A nanobody against a coral glutathione S-transferase-like protein

The target was a glutathione S-transferase-like protein, isoform X1, from stony corals (Scleractinia), possibly a single domain of it. The site was a largely helical surface mixing hydrophobic and charged side chains, bordered by loops.

The target sequence was: MIVDSTHDLRAKLIRIRFESDPDKKENLIKDFYDNELPARLGGYKAVLKDKDFLVGDKLTYADIALFELLNSFLADGEPVVPKELEKFPLLVEYYKRVLSVPQINDWVVNRDKCSLFP

The starting binder, a 117-residue nanobody, was: QVQLQESGGGLVQPGGSLRLSCAASGSLDNVEFVGWYRQAPGKQREPVAISLDEDELLYAEPVKGRFTISRDNAQNKVYLQMNSLKPEDTAVYYCWLLRYHSPFDSWGQGTQVTVSS

In silico complex, binder last:
């Protein structure tokens, strides 16, 4: 569920990147950030609720999938929360919690800092 | 972590062809997305061609009909066949992939393609 949901969002962003009609592309971007992304983030917040991780108290592949999505907005350590995440402070705290896992932190610190997502 | 290494770039005249190759250090069997980006001098890195799945290939409008992405899972390689090259195709070309159940994409170091008279 979470893995499939984040995959769907990533595929949609890639399709939007490849839209050649600039007016249609602008509308698709607006609809994604104004409607689809907040709705999906609301669902992820509802699944997370009071837990440290999505399944329970340990990291799973569901957390890795959601972390990857959030990382596209929060990467590079800028403390300013993007507009898209202003309504979801629990997801920002969750992102930081997953980032603090040593294997994930080591990987993030040592990789190239390029983002695929608009 | 999957390591990616591009090859096949070089200097070519307009109208020429090049075939870029991307060697992956691991299996392509669980790759979610794989593709090619490019970055021209003074411009942002932009997508060129991406395989979303076996049957869905996306091409940026300037390269549509001229470039073809493909892959060889047995050799863990991804290719970009570039035909009818134009000076506007001059850029560093990067291989890119995202694996299922991985938090992070992978990028190659890039290969220079120069299309010049």
């Amino acid at each position: 569920m979470i893995v499939d949901s984040t995959h769907d969002l990533r595929a949609k962003l890639i399709r939007i990147r490849f839209e050649s009609d600039p007016d249609k592309k602008e509308n698709l971007i607006k609809d994604f950030y104004d409607n689809e992304l907040p709705a999906r983030l609301g669902g992820y917040k509802a699944v997370l609720k009071d837990k440290d991780f999505l399944v329970g108290d340990k990291l799973t592949y569901a957390d890795i999938a959601l972390f990857e999505l959030l990382n596209s907005f929060l990467a590079d350590g800028e403390p300013v929360v993007p507009k898209e995440l202003e309504k979801f402070p629990l997801l920002v705290e969750y992102y930081k919690r997953v980032l603090s896992v040593p294997q994930i932190n080591d990987w993030v610190v040592n990789r190239d800092k390029c983002s695929l997502f608009p | 972590q999957v390591q990616l290494q591009e090859s096949g770039g070089g200097l070519v005249q307009p109208g020429g062809s090049l075939r870029l190759s991307c060697a992956a250090s691991g299996s392509l069997d669980n790759v979610e997305f794989v593709g090619w980006y490019r970055q021209a001098p003074g411009k942002q890195r932009e997508p060129v061609a991406i395989s979303l799945d076996e049957d869905e290939l996306l091409y940026a409008e300037p390269v549509k009909g001229r470039f073809t992405i493909s892959r060889d899972n047995a050799q863990n390689k991804v290719y970009l066949q570039m035909n009818s090259l134009k000076p506007e195709d001059t850029a560093v070309y990067y291989c890119w992939l995202l694996r299922y159940h991985s938090p992070f994409d992978s990028w190659g170091q890039g290969t220079q393609v120069t299309v010049s008279s």

Numbering runs sequentially along each chain, not by an antibody scheme. In the starting model, the binder's CDR1 and CDR2 covered the target helix running from H7 to F18, CDR3 reached target Y61, I64, I104 and W107, and the framework met the target's tail at C114 and L116. All structures and effects described here were predicted by computation, and none was measured. Each step changed the parent, meaning the best design up to that point.

With H101->M in CDR3, the binder was predicted to bind about as well as before. Histidine had rested against target Y61, and methionine kept that contact while reaching target V3. Binder Y37, however, lost touch with target L116. The position apparently tolerated either side chain, and the parent was retained.

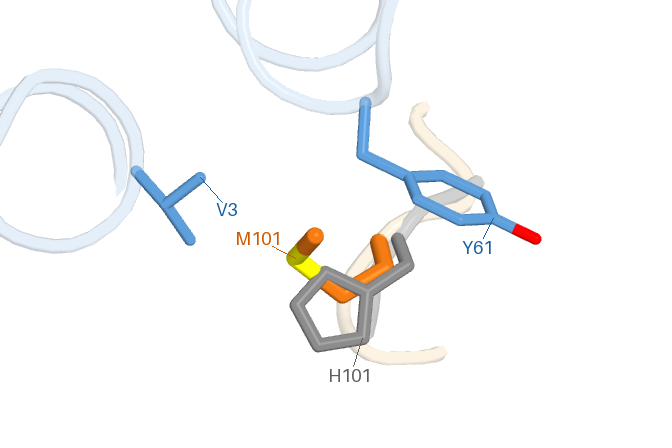
H101->M is shown with target V3 and Y61, the old side chain in gray, the new one in orange and target residues in blue. These views use one predicted model apiece and draw its polar contacts as dashes; only those that persist from model to model count as bonds in the text.

L52->I in CDR2 seemed to enhance predicted affinity. Leucine had lain against target I14 and R15, whereas isoleucine sat against A11. Binder D53 and Y100 also each gained a hydrogen bond to target H7. Branching nearer the backbone may have suited the space beside the small alanine and let the loops settle around H7. This design became the parent.

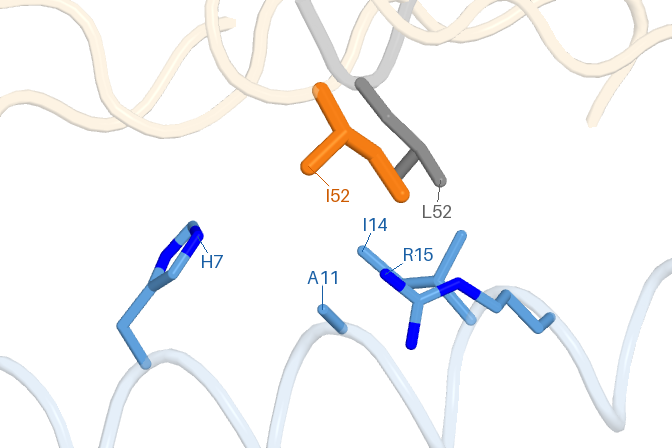
L52->I is shown with target H7, A11, I14 and R15.

For I52->F, the predicted change in binding was a large decrease. The ring kept target A11 and added R15, but binder I50 lost target I14, and Y100 lost both target V3 and its hydrogen bond to H7. In this parent, the extra bulk appeared to be accommodated at the expense of other contacts. Isoleucine stayed.

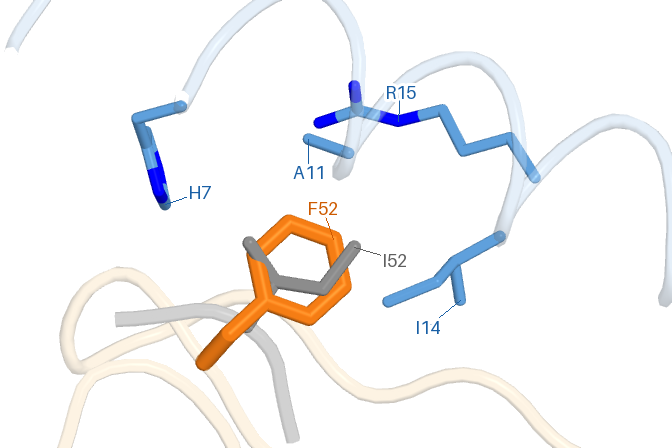
I52->F is shown with target H7, A11, I14 and R15.

With I52->L + F104->E, the binder was expected to bind less tightly. Leucine returned to target I14 and R15. In CDR3, phenylalanine had leaned on target W107, while glutamate only grazed R111 and D112. The binder moved, and its Y100 let go of target V3 and H7. Either change could have contributed, and neither was kept.

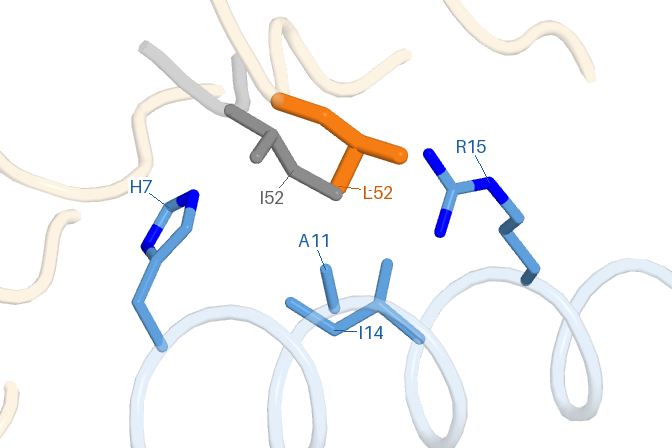
I52->L is shown with target H7, A11, I14 and R15.

With F104->E alone, the binder was predicted to bind worse. Glutamate lay along target R111 but close to the like charge of D112, and the aromatic contact with target W107 was gone. Binder P103 also left target I64. Trading a hydrophobic contact for likely repulsion would account for the loss, and the change was dropped.

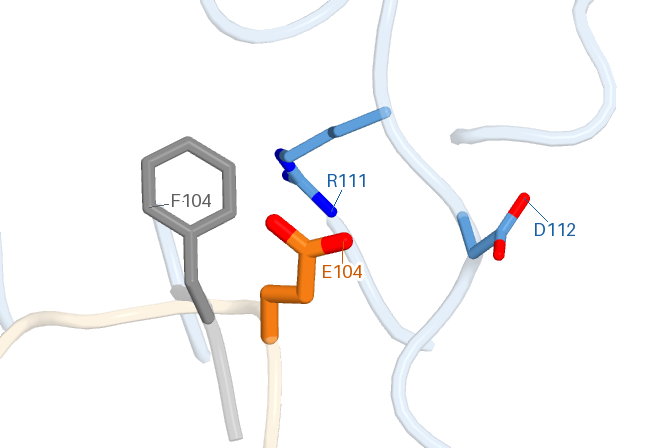
F104->E is shown with target R111 and D112, the old binder laid onto the new pose.

E56->L in CDR2 seemed to diminish predicted affinity sharply. Glutamate had formed a salt bridge with target R15, and leucine could touch that arginine but not pair with its charge. Farther away, the bridge from binder D105 to target R111 and the bond from binder Y100 to target H7 disappeared. R15 appeared to need an acidic partner, and glutamate stayed.

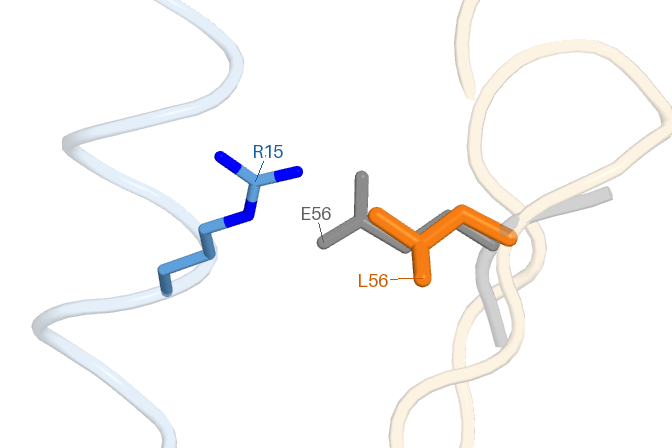
E56->L is shown with target R15.

The computed effect of L58->S, also in CDR2, was a large drop in binding. Leucine had spanned target I14, R15 and F18. Serine reached only F18, though it hydrogen-bonded to that residue's backbone. The binder repositioned, and its E32 and F33 lost target R10. A polar bond was evidently a poor substitute for covering this hydrophobic patch, and the parent stood.

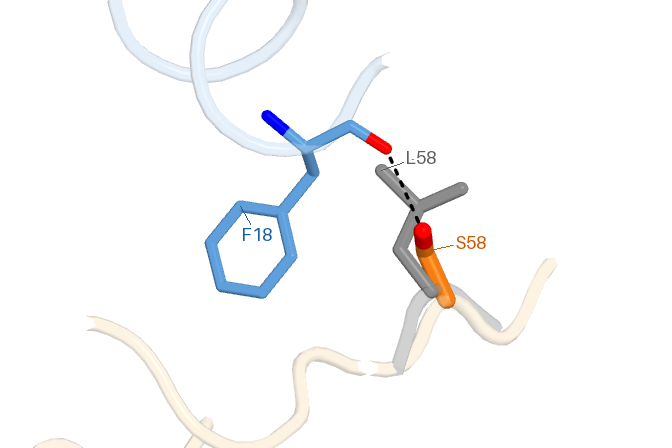
L58->S is shown with target F18, the old binder laid onto the new pose.

With Y59->W + D105->I, weaker binding was expected. At CDR2 position 59, either ring merely brushed target F18. In CDR3, isoleucine gave up the aspartate's salt bridge to target R111 for contact with L116, and the binder's W107 gained target D112 and L116. The lost bridge might have mattered, but the changes were not separated, and both were discarded.

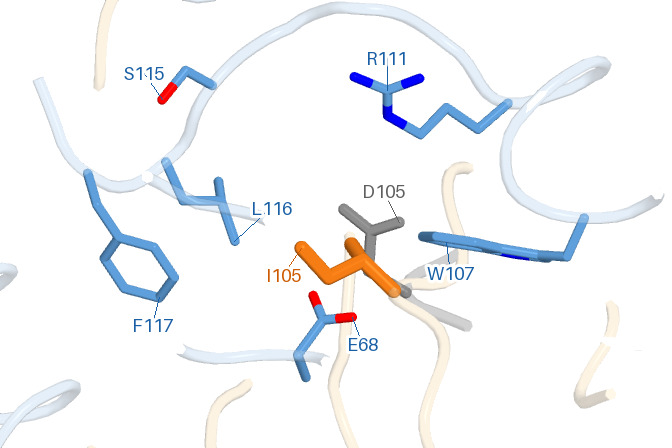
D105->I is shown with target E68, W107, R111, S115, L116 and F117.

With F104->R, the binder was predicted to bind less well. Arginine abandoned target W107 and found no lasting partner. The binder sat differently, without the Y100 hydrogen bond to target H7 or the D105 bridge to target R111. Like glutamate, this charged residue apparently offered nothing to replace the ring's contact, so the parent was unchanged.

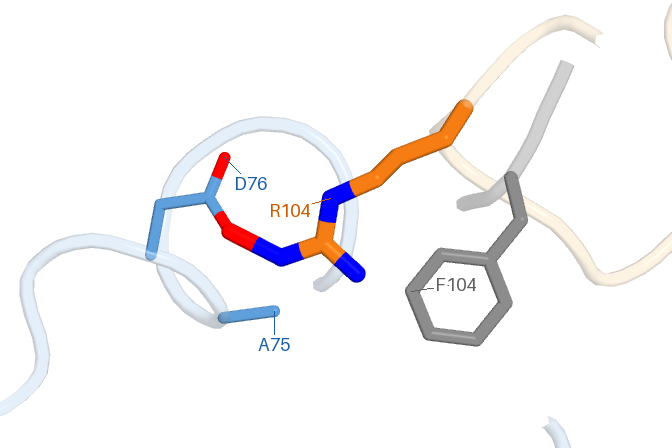
F104->R is shown with target A75 and D76, the old binder laid onto the new pose.

E56->D seemed to lower predicted affinity. Aspartate still bridged to target R15, but the binder moved, its E61 losing target S20 and its Y100 losing target V3 and the bond to H7. The shorter acid may have held the bridge only by drawing the binder out of place. Glutamate was kept.

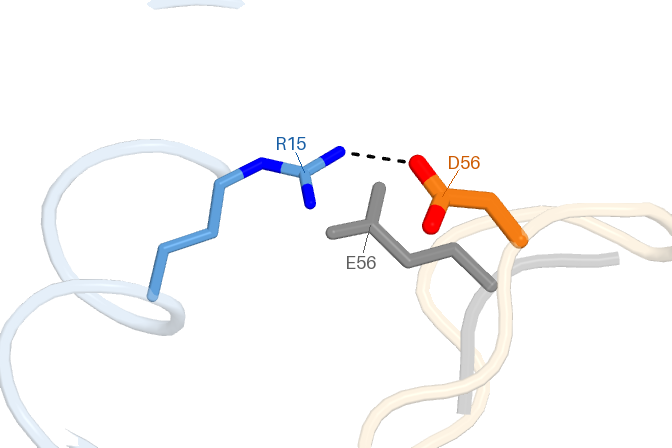
E56->D is shown with target R15.

For L98->K in CDR3, the computed change in binding was an increase. Leucine had hardly reached target R10 and E68, whereas lysine lay against E68 and formed a salt bridge with it. That pairing presumably outweighed the loss of the binder's D105 bridge to target R111 and its Y100 contact with target V3. This design became the parent.

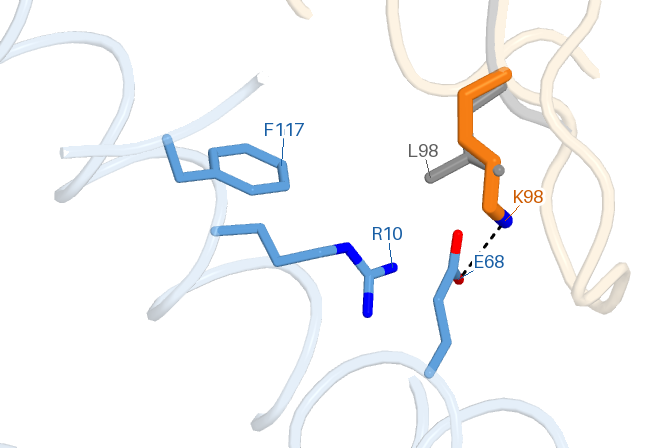
L98->K is shown with target R10, E68 and F117.

With F33->M in CDR1, the binder was expected to hold less tightly. Phenylalanine had covered target H7, R10, A11 and I14, and methionine retained all but H7. A broad, rigid ring probably fitted this stretch of helix better than a flexible chain. The change was not adopted.

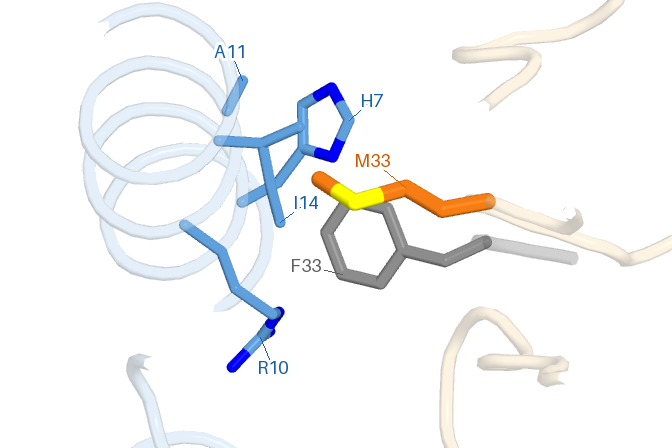
F33->M is shown with target H7, R10, A11 and I14.

With I52->S + F104->V, the binder was predicted to bind far worse. Serine lost target A11 and made no consistent contact, while valine kept target W107 and added E68. The binder slid, pulling its E32 and F33 off target H7. Loss of hydrophobic bulk at 52 was a possible cause, though neither change was tried alone. The parent remained.

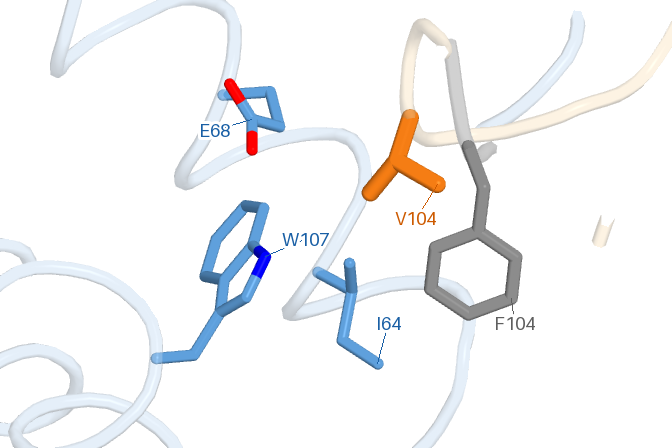
F104->V is shown with target I64, E68 and W107, the old binder laid onto the new pose.

F33->K + Y100->H seemed to diminish predicted affinity severely. Both original rings had touched target H7, and the variant could not be placed reliably on the target, so no new contacts could be read. Lysine might have been repelled by target R10, but the two changes could not be judged separately. Both were set aside.

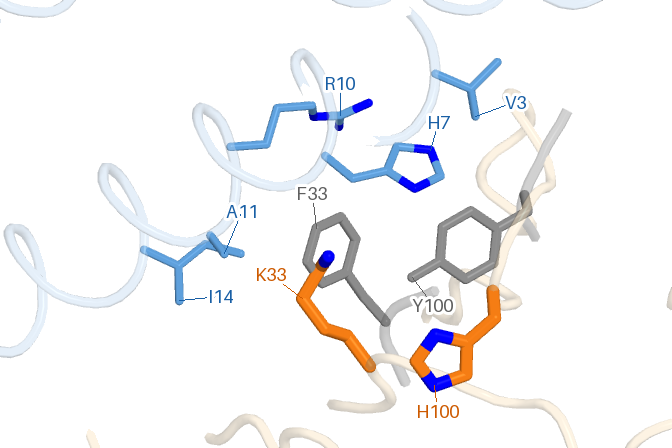
F33->K + Y100->H is shown with target V3, H7, R10, A11 and I14.

The predicted result of P103->I + F104->G in CDR3 was a gain in binding. Proline had touched only target I64, while isoleucine nestled among I64, F67, E68, I104 and W107. Glycine gave up the ring's contact with target W107 but hydrogen-bonded through its backbone to E68. The pair may have worked together, with glycine freeing the loop and isoleucine taking over the hydrophobic role. Both were carried into the new parent.

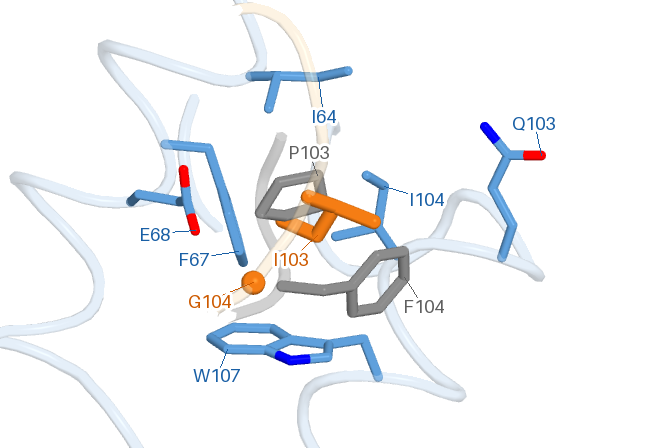
P103->I + F104->G is shown with target I64, F67, E68, Q103, I104 and W107.

With I52->L + G104->L, much weaker binding was expected. Leucine at 52 again exchanged target A11 for I14 and R15, and binder D53 lost its bond to target H7. Leucine at 104 met target W107 and R111 but forfeited the backbone bond to E68, which now had the like-charged binder D105 nearby. Both changes may have cost something, and neither was retained.

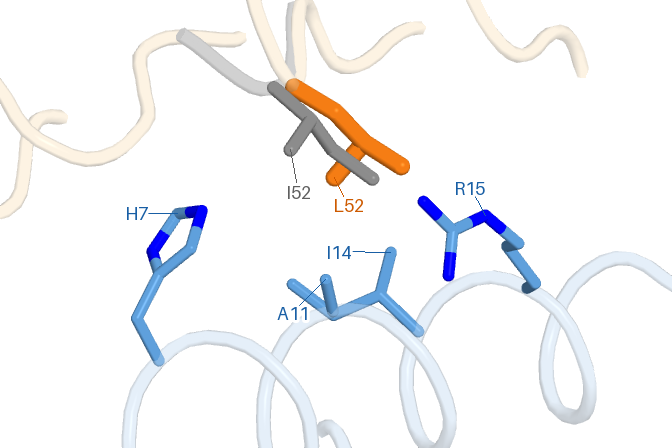
I52->L is shown with target H7, A11, I14 and R15.

With S102->R in CDR3, the modelled binding was much the same. Both serine and arginine only skimmed target I64 and E68, and no salt bridge formed, although binder F33 picked up target F117. The position seemed peripheral, and the parent was kept.

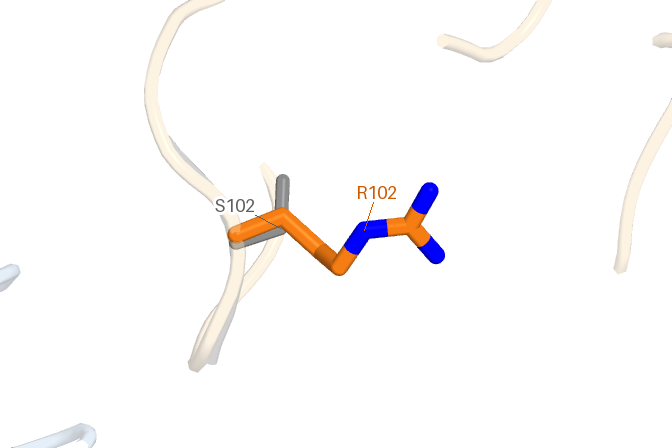
S102->R is shown with no target residue close enough to be drawn.

I52->F, made in this later parent, seemed to leave predicted affinity intact. The ring again added target R15 to A11, but this time the only contact lost was between binder A60 and target F18. The earlier heavy penalty therefore depended on context, perhaps because the altered CDR3 now steadied the binder. With no clear gain, isoleucine stayed.

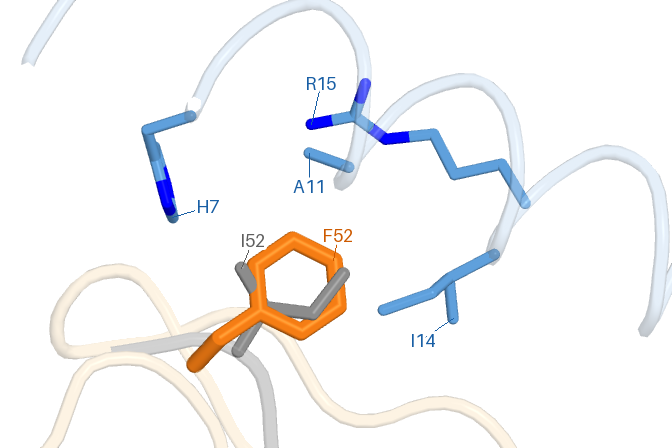
I52->F is shown with target H7, A11, I14 and R15.

The best design carried L52->I + L98->K + P103->I + F104->G. It was predicted to bind far better than the starting nanobody, and its interface was modelled with confidence.

Its sequence was: QVQLQESGGGLVQPGGSLRLSCAASGSLDNVEFVGWYRQAPGKQREPVAISIDEDELLYAEPVKGRFTISRDNAQNKVYLQMNSLKPEDTAVYYCWLKRYHSIGDSWGQGTQVTVSS

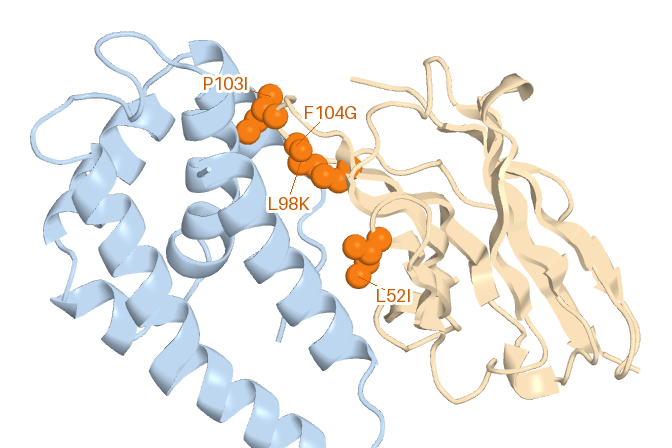
The whole final complex is shown with the target in pale blue, the binder in pale orange and the side chains that differ from the start as orange spheres.

Along the target helix from H7 to F18, the predictions favored an aromatic ring at binder position 33, isoleucine at 52 against A11, and leucine at 58 over I14 and F18. Target R15 was best served by glutamate at binder 56, whose length appeared to matter as well as its charge. The better designs also had hydrogen bonds from binder D53 and Y100 to target H7.

In CDR3, the predictions favored lysine at 98 to pair with target E68, even with target R10 nearby. They also favored isoleucine at 103 together with glycine at 104, the former filling the hydrophobic patch of target I64, F67, I104 and W107, and the latter offering its backbone to E68. Binder positions 101 and 102 tolerated the replacements tried. The models argued against a charged side chain at binder 104, a small polar one at 58, an uncharged or shorter one at 56, and giving up the ring at 33, while the cost of a ring at 52 depended on the rest of the binder.